Mutating a minibinder against a Streptomyces Mur ligase domain-containing protein

The target was a Mur ligase domain-containing protein from Streptomyces: MAETAVPKITPSVLTGGPVDLSRVHFVGLGGMGMLPVARVCAERGFTVSGSDTQTSEGLEVLAGLGVTVHVGHGAAQVPPNTSAVVFTYAVGEDNPEICEARRRGVAVVHRSAVLDVLKCSPPIDTLMSALV

The starting binder was: QNYTKEQEDGLIFFYLFILFFAPRLTKKILKKIKKIYDKYKNNVDLLFKKAIKLLKKHFKKTGRYSFFKSFF

Folding the sequences together gives this model.
Amino acid sequence: MAETAVPKITPSVLTGGPVDLSRVHFVGLGGMGMLPVARVCAERGFTVSGSDTQTSEGLEVLAGLGVTVHVGHGAAQVPPNTSAVVFTYAVGEDNPEICEARRRGVAVVHRSAVLDVLKCSPPIDTLMSALV
Amino acid sequence: QNYTKEQEDGLIFFYLFILFFAPRLTKKILKKIKKIYDKYKNNVDLLFKKAIKLLKKHFKKTGRYSFFKSFF
């Protein structure tokens, strides 16, 4: 689903600036808006971790791809070498993983910035045609 | 085609969403999704609704509905 809501979290990455996604942590990993993005990150060889309040079959798929999945939210779940923490509009500034990222000076980015990094290939109509 | 950034982001998100399911989809289903894309690509919300309806029916038929529901 397309996101039209204003994020509750102020991103720490400047507009147009580079984002290092090589070691990325997702807050709310099991959401419909996060699972597909996290999968592409893992398939491109990034080190991916994330958290969600519940387990799910979608999260099991990610775990099978080498994604580190945590049930529950906590500062300790953010790996020590994380390069960026990704959020959606449903996550608030009081989330312990967001707080931990800010304490470390680690980039806190909205999911849309991840799409910008992942867009390095043919135009979208070309990608869609290649599915068939 | 010339899309605004918002349109393009929504369509890329749609592509990634379908790609996530692609290992569990037949070519027949993927062709139906492509037809839906071509028809509705100018209205991303409606595009998602049509694709989700198709995927829901497919996963109910193949016994994988619990997997599909994990996205909602």

Every structure and every effect on binding described here was computed, not measured.

The first design was Y15W+P23W+K41H+F67N. Relative to the starting binder, it greatly weakened the predicted association. In the binder, Tyr15 on helix 1 had nestled against the target's Ile124, Leu127, Met128 and Leu131, Lys41 had formed a salt bridge with target Asp125, and Phe67 had rested on target Glu57. The variant had no reliable pose, so no single mutation could be blamed. The starting binder remained the incumbent, the design on which further mutations were made.

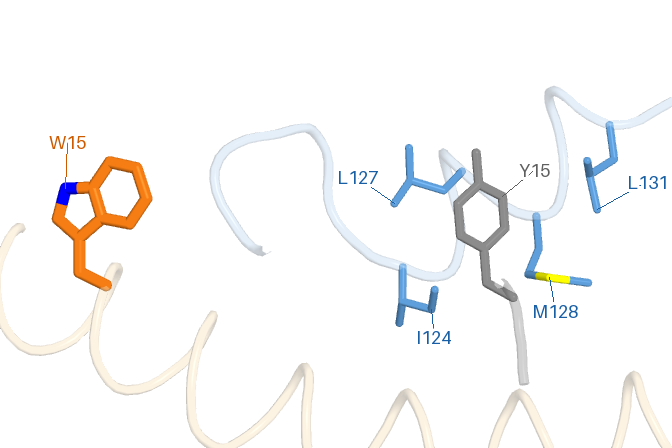
Y15W laid onto the earlier pose, with the old side chain gray, the new one orange, and target Ile124, Leu127, Met128 and Leu131 blue. Dashes in these pictures mark polar contacts in a single prediction; some don't hold up in repeat predictions, and the text doesn't count them.

Basically, L16P+L30K+N43D+F71L pushed predicted binding sharply downward. Binder Leu16 had grazed the target's Pro36, Val37, Val40 and Leu115, while Phe71 on helix 4 had covered target Met32 and Leu35. No dependable pose emerged. Proline lacks the backbone hydrogen a helix needs and may have disrupted helix 1, though it was not tested alone.

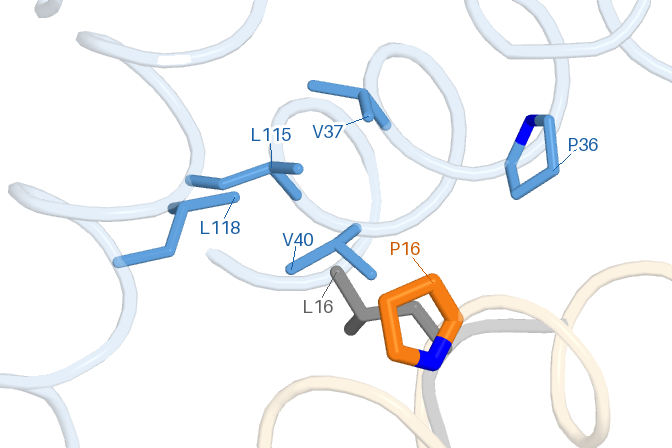
L16P beside target Pro36, Val37, Val40, Leu115 and Leu118.

The model said F20D weakened the interface. Binder Phe20, on helix 1, had lain against the target's Pro36 and Arg39. Aspartate might seem a natural partner for that arginine, but the variant could not be placed with confidence. The position probably needed a broad nonpolar surface more than a complementary charge.

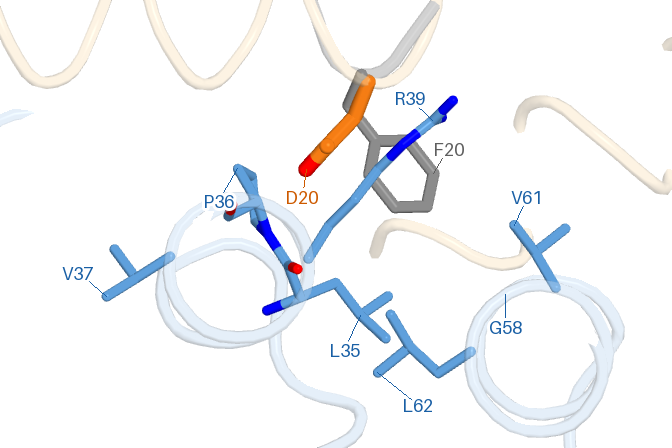
F20D laid onto the earlier pose, near target Leu35, Pro36, Arg39 and Val61.

So, E8Y+I12E+L16F+K41N versus the incumbent: the variant was predicted to bind far more weakly. Binder Ile12 had leaned on the target's Lys119 and Ile124. Glutamate there may have put a charge against nonpolar surface, phenylalanine may have crowded position 16, and asparagine could not retain Lys41's salt bridge to target Asp125. Without a trustworthy pose, these remained guesses.

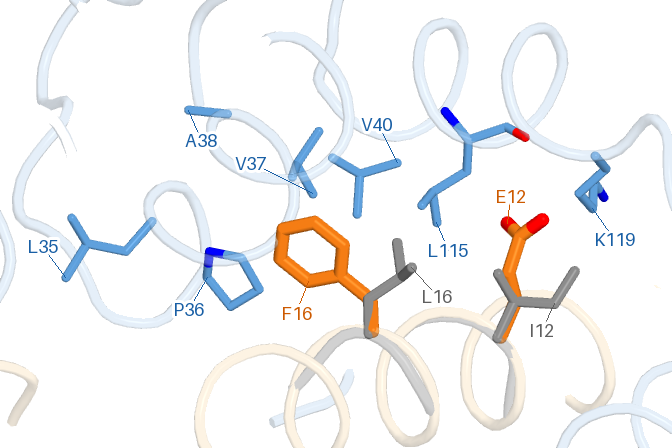
L16F and I12E laid onto the earlier pose, near target Pro36, Val37, Val40, Leu115 and Lys119.

The thing to know about Y37S was that it weakened the modelled interaction. Binder Tyr37, on helix 2, had hydrogen-bonded to target Asp125 and pressed against target Met128. Serine keeps a hydroxyl but was probably too short to do either job, and the variant found no convincing pose.

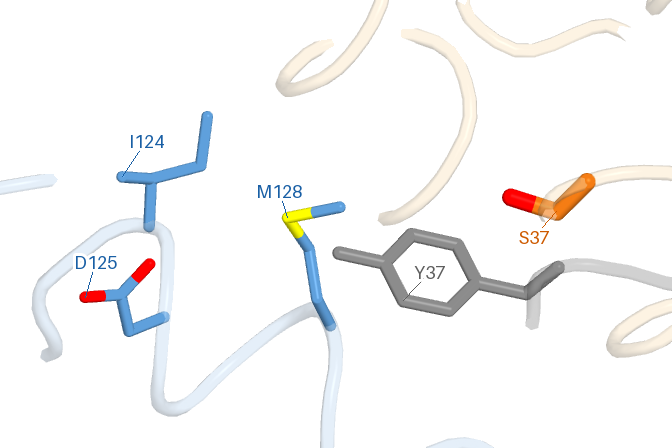
Y37S beside target Ile124, Asp125 and Met128.

Under L11M, predicted affinity held about steady. Both leucine and methionine at this helix 1 position touched target Ile124, so one medium-sized hydrophobic side chain apparently served as well as another. The mutation was not kept.

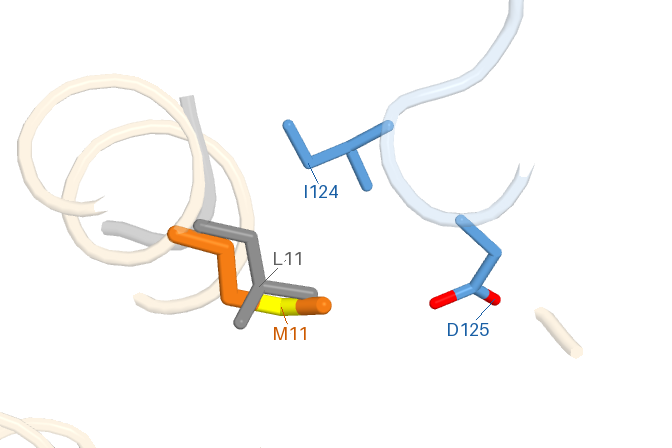
L11M beside target Ile124 and Asp125.

Relative to the incumbent, F20W+F67H left the predicted association essentially unchanged. Binder Trp20 kept the contacts with target Pro36 and Arg39 and also reached Leu35, Val61 and Leu62. On helix 4, His67 stayed against target Glu57 and added a hydrogen bond to it. The extra contacts brought no net gain, so either both mutations mattered little or they offset each other. The starting binder stayed in place.

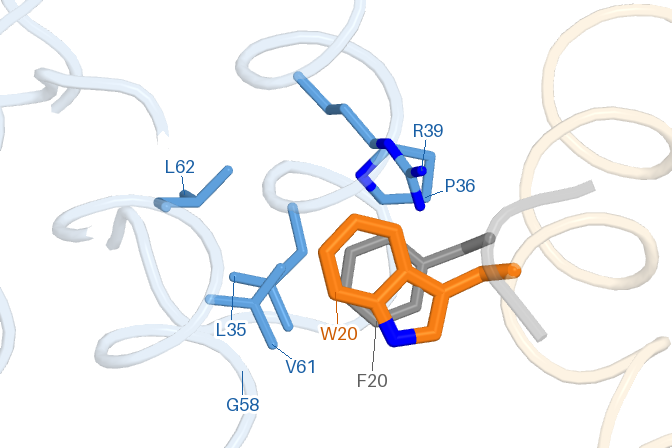
F20W among target Leu35, Pro36, Arg39, Gly58, Val61 and Leu62.

I12L+F13Q+Y15R+L19N pushed predicted binding upward and became the incumbent. All four mutations lay on helix 1, and the pose shifted. Where Phe13 had rested on target Val37 and Arg111, Gln13 hydrogen-bonded to Arg111 and the target's Gly33 backbone, suggesting that an amide suited these polar groups. Arg15 traded tyrosine's hydrophobic patch for a salt bridge to target Asp125. Leu12 sat against target Leu115 and Lys119, and Asn19 made a backbone hydrogen bond to target Arg39.

Elsewhere, binder Leu16 gained contact with target Val37 and binder Leu30 with target Leu127, while binder Tyr3 let go of target Ile124 and Asp125. The credit belonged to the set as a whole.

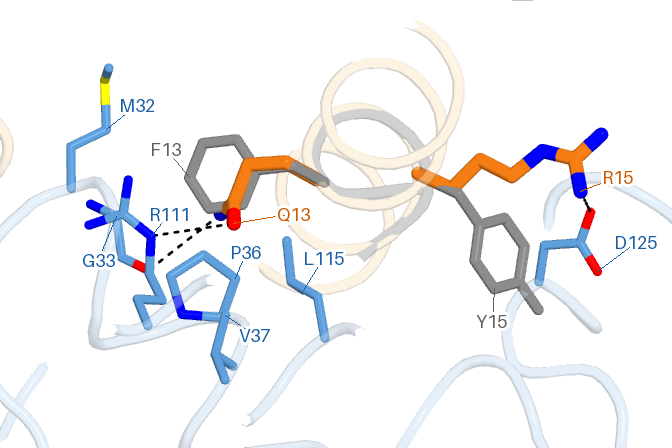
F13Q and Y15R with target Gly33, Val37, Arg111 and Asp125.

The model said F20W, made alone on this new incumbent, strengthened the interface, and it was carried forward. Binder Phe20 by now touched the target's Leu35, Pro36, Arg39 and Val61. Tryptophan kept those contacts and a backbone hydrogen bond to Arg39 while extending to target Gly58 and Leu62. Its larger ring probably filled the space between the two target helices more completely. Binder Phe71 also picked up target Pro36, although binder Phe17 lost target Met32.

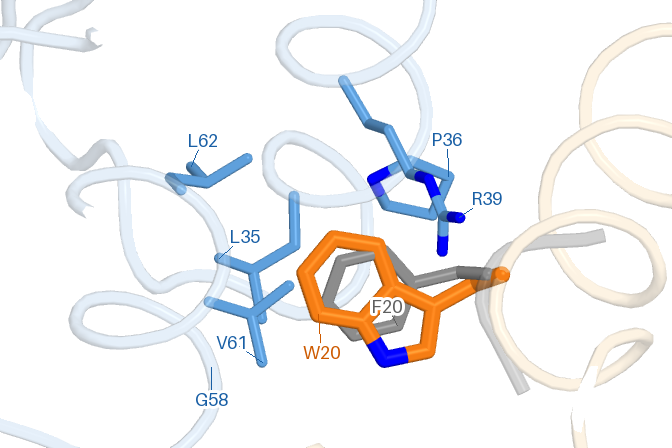
F20W with target Leu35, Pro36, Arg39, Gly58, Val61 and Leu62.

So, Q13F+R15Y+N19R+R24Y versus the incumbent: the variant was expected to bind more weakly. Binder Tyr15 recovered its old hydrophobic patch, Arg19 formed a salt bridge with target Glu43, and Tyr24 made no lasting contact. However, Phe13 sat on target Gly33 and Pro36 without glutamine's hydrogen bonds, and binder Leu16 lost target Val37. Those losses may have outweighed the attractive-looking gains.

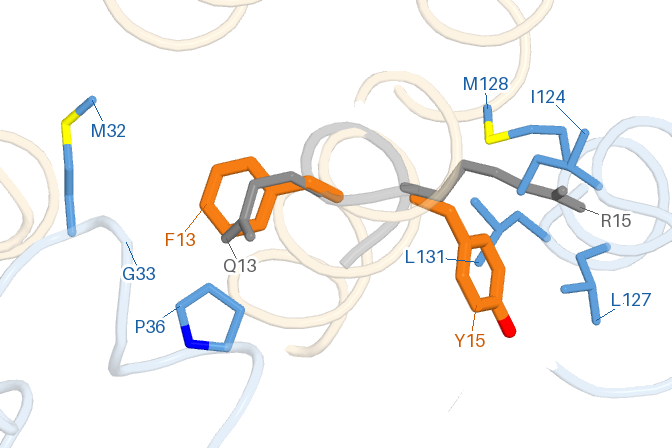
Q13F and R15Y with target Gly33, Pro36, Ile124, Leu127, Met128 and Leu131.

The thing to know about Q13W+P23E+K34R+F67H was that it greatly weakened the computed interaction. Binder Lys34 had touched target Val132, and Gln13 had bonded to target Gly33 and Arg111. Tryptophan could not reproduce that amide's bonding and may have been too bulky, but with three other mutations and no reliable pose, the cause stayed open.

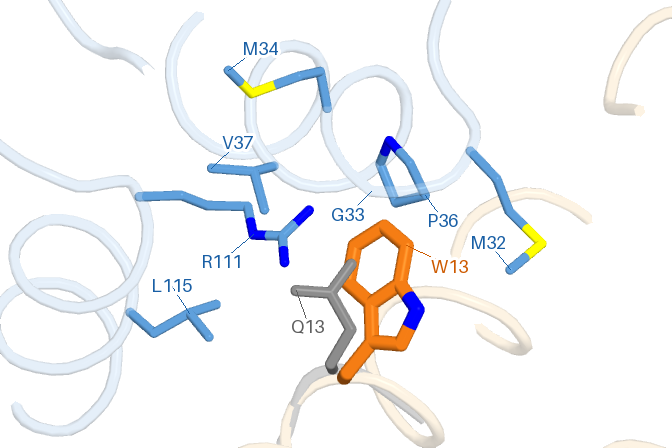
Q13W among target Met32, Gly33, Pro36, Val37, Arg111 and Leu115.

Under I18W+W20Y+S66N+S70N, predicted affinity went down steeply. Binder Ile18 had contacted target Met128, and both serines on helix 4 had sat near target Glu57. Tyrosine, smaller and more polar at its tip, may have filled the space around binder Trp20 less well, while tryptophan added considerable bulk at position 18. The variant's placement was too uncertain to check either idea.

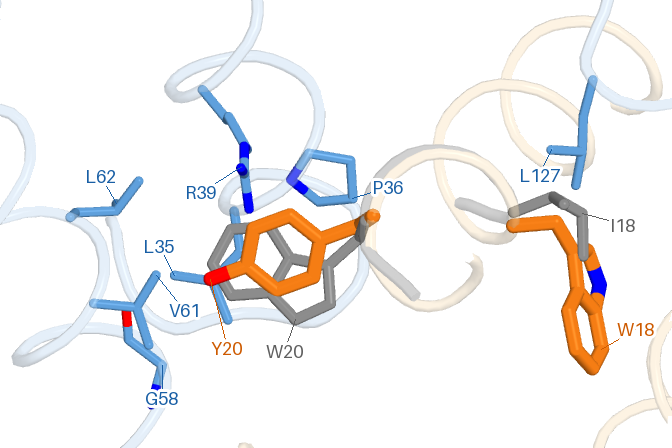
W20Y and I18W with target Leu35, Pro36, Arg39, Val61, Leu62 and Leu127.

Relative to the incumbent, A22L+F71W greatly weakened the predicted association. Binder Ala22 had fitted against target Leu127, which the larger leucine only brushed. Trp71 reached the same target residues as phenylalanine: Met32, Leu35 and Pro36. Although binder Leu12 gained target Ile124, the hydrogen bonds from Gln13 to target Arg111 and from Trp20 to target Arg39 disappeared. The added bulk may have nudged helix 1 out of position.

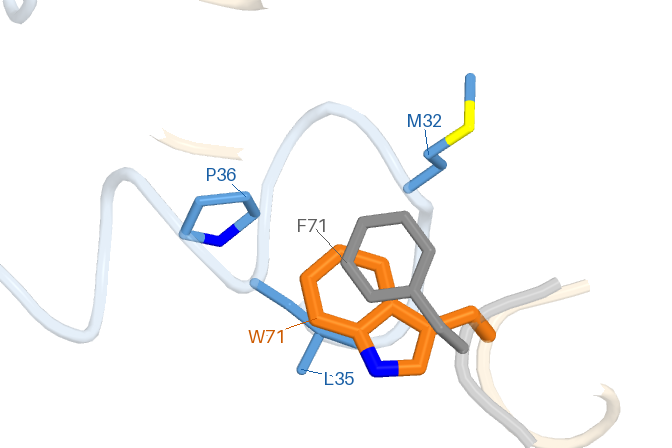
F71W beside target Met32, Leu35 and Pro36.

Basically, I33F+K34F pushed modelled binding downward. On helix 2, Phe33 lost isoleucine's light touch on target Met128, and Phe34 lay against target Leu131 where lysine had met Val132. Elsewhere, binder Phe17 regained target Met32, and binder Asn19 its backbone hydrogen bond to target Arg39. The contacts did not readily explain the decline.

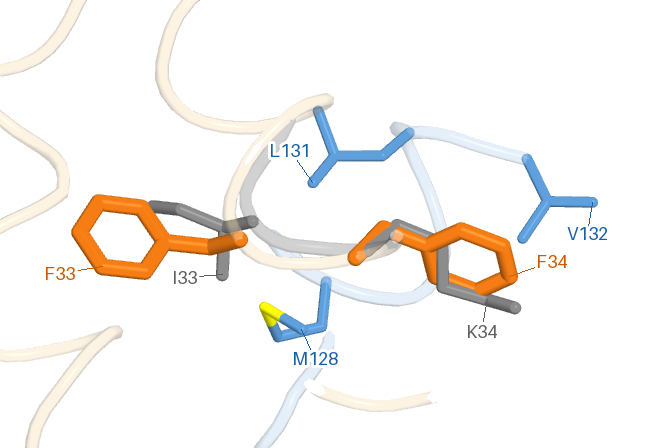
K34F and I33F near target Met128, Leu131 and Val132.

The model said F67H on its own weakened the interface. Binder His67 again hydrogen-bonded to target Glu57, but nearby Phe71 moved from target Met32 and Pro36 to Gly58, and Trp20 lost its backbone hydrogen bond to target Arg39. The new bond apparently did not pay for the disturbance. This also suggested that F67H had masked the benefit of F20W when they were paired, although that was on a different background.

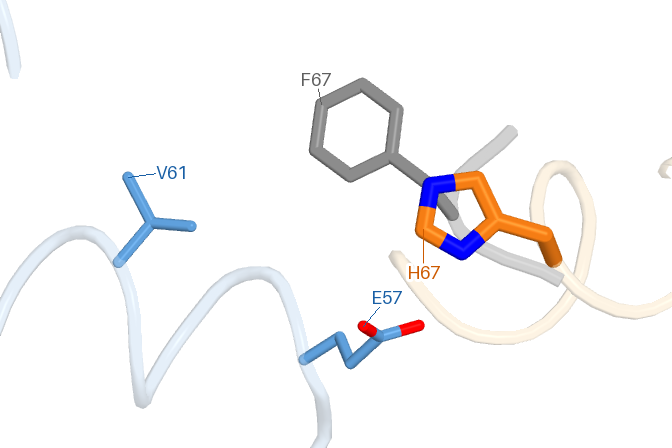
F67H beside target Glu57 and Val61.

So, R24Y+A51S versus the incumbent: the variant was predicted to bind more tightly, and both mutations were kept. Neither binder position 24, in a loop, nor position 51, on helix 3, had a steady target contact before or after, so the contacts offered no explanation. An effect on the binder's own shape was possible.

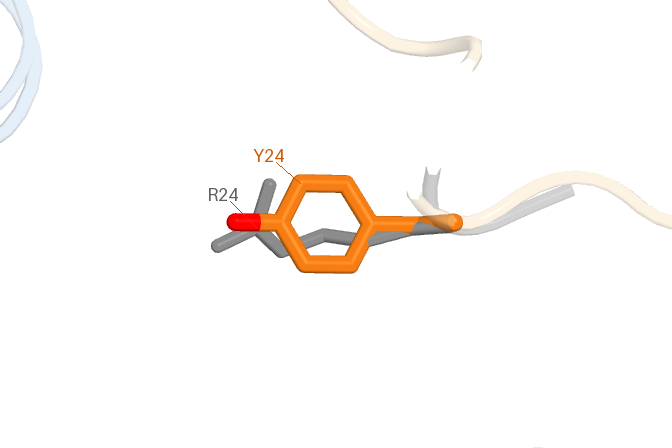
R24Y, with no target residue close enough to be drawn.

The best design overall carried I12L+F13Q+Y15R+L19N+F20W+R24Y+A51S. It had a confidently modelled interface and was predicted to bind far better than the start. Its sequence was: QNYTKEQEDGLLQFRLFINWFAPYLTKKILKKIKKIYDKYKNNVDLLFKKSIKLLKKHFKKTGRYSFFKSFF

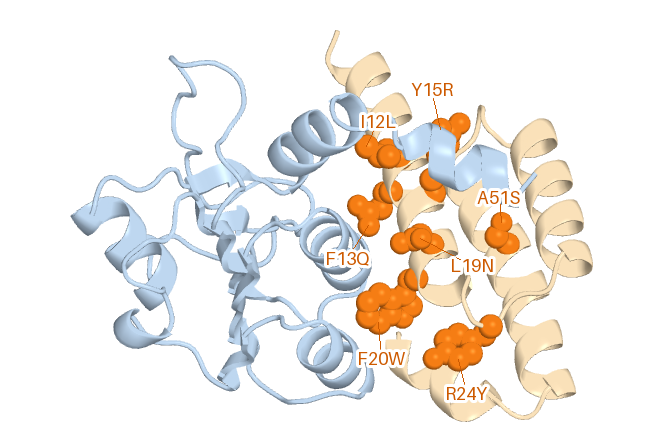
The whole final complex, with the target pale blue, the binder pale orange, and side chains that differ from the start as orange spheres.

Overall, the predictions favored an interface carried mainly by binder helix 1. The clearest preference was for tryptophan at position 20, spanning the target's Leu35, Pro36, Arg39, Gly58, Val61 and Leu62. Grouped mutations also pointed to a hydrogen-bonding glutamine at 13 for target Gly33 and Arg111, and to leucines at 12 and 16 for the surface around target Leu115 and Val37. Binder Arg15 ended up against target Met128, so its earlier salt bridge did not appear essential.

Around that core, binder Lys5 and Glu8 paired with the opposite charges of target Asp116 and Lys119, and binder Leu30 met target Leu131. Binder Ser70 hydrogen-bonded to target Glu57, while Phe71 and Phe72 covered target Met32.

The predictions disfavored aspartate at binder position 20, histidine at 67 and, in the starting pose, serine at 37. More tentatively, they argued against proline within helix 1 and extra bulk at 13, 22 or 71. They favored extending a nonpolar fit while preserving the hydrogen bonds around it, and did not reward new polar contacts gained at the expense of that core.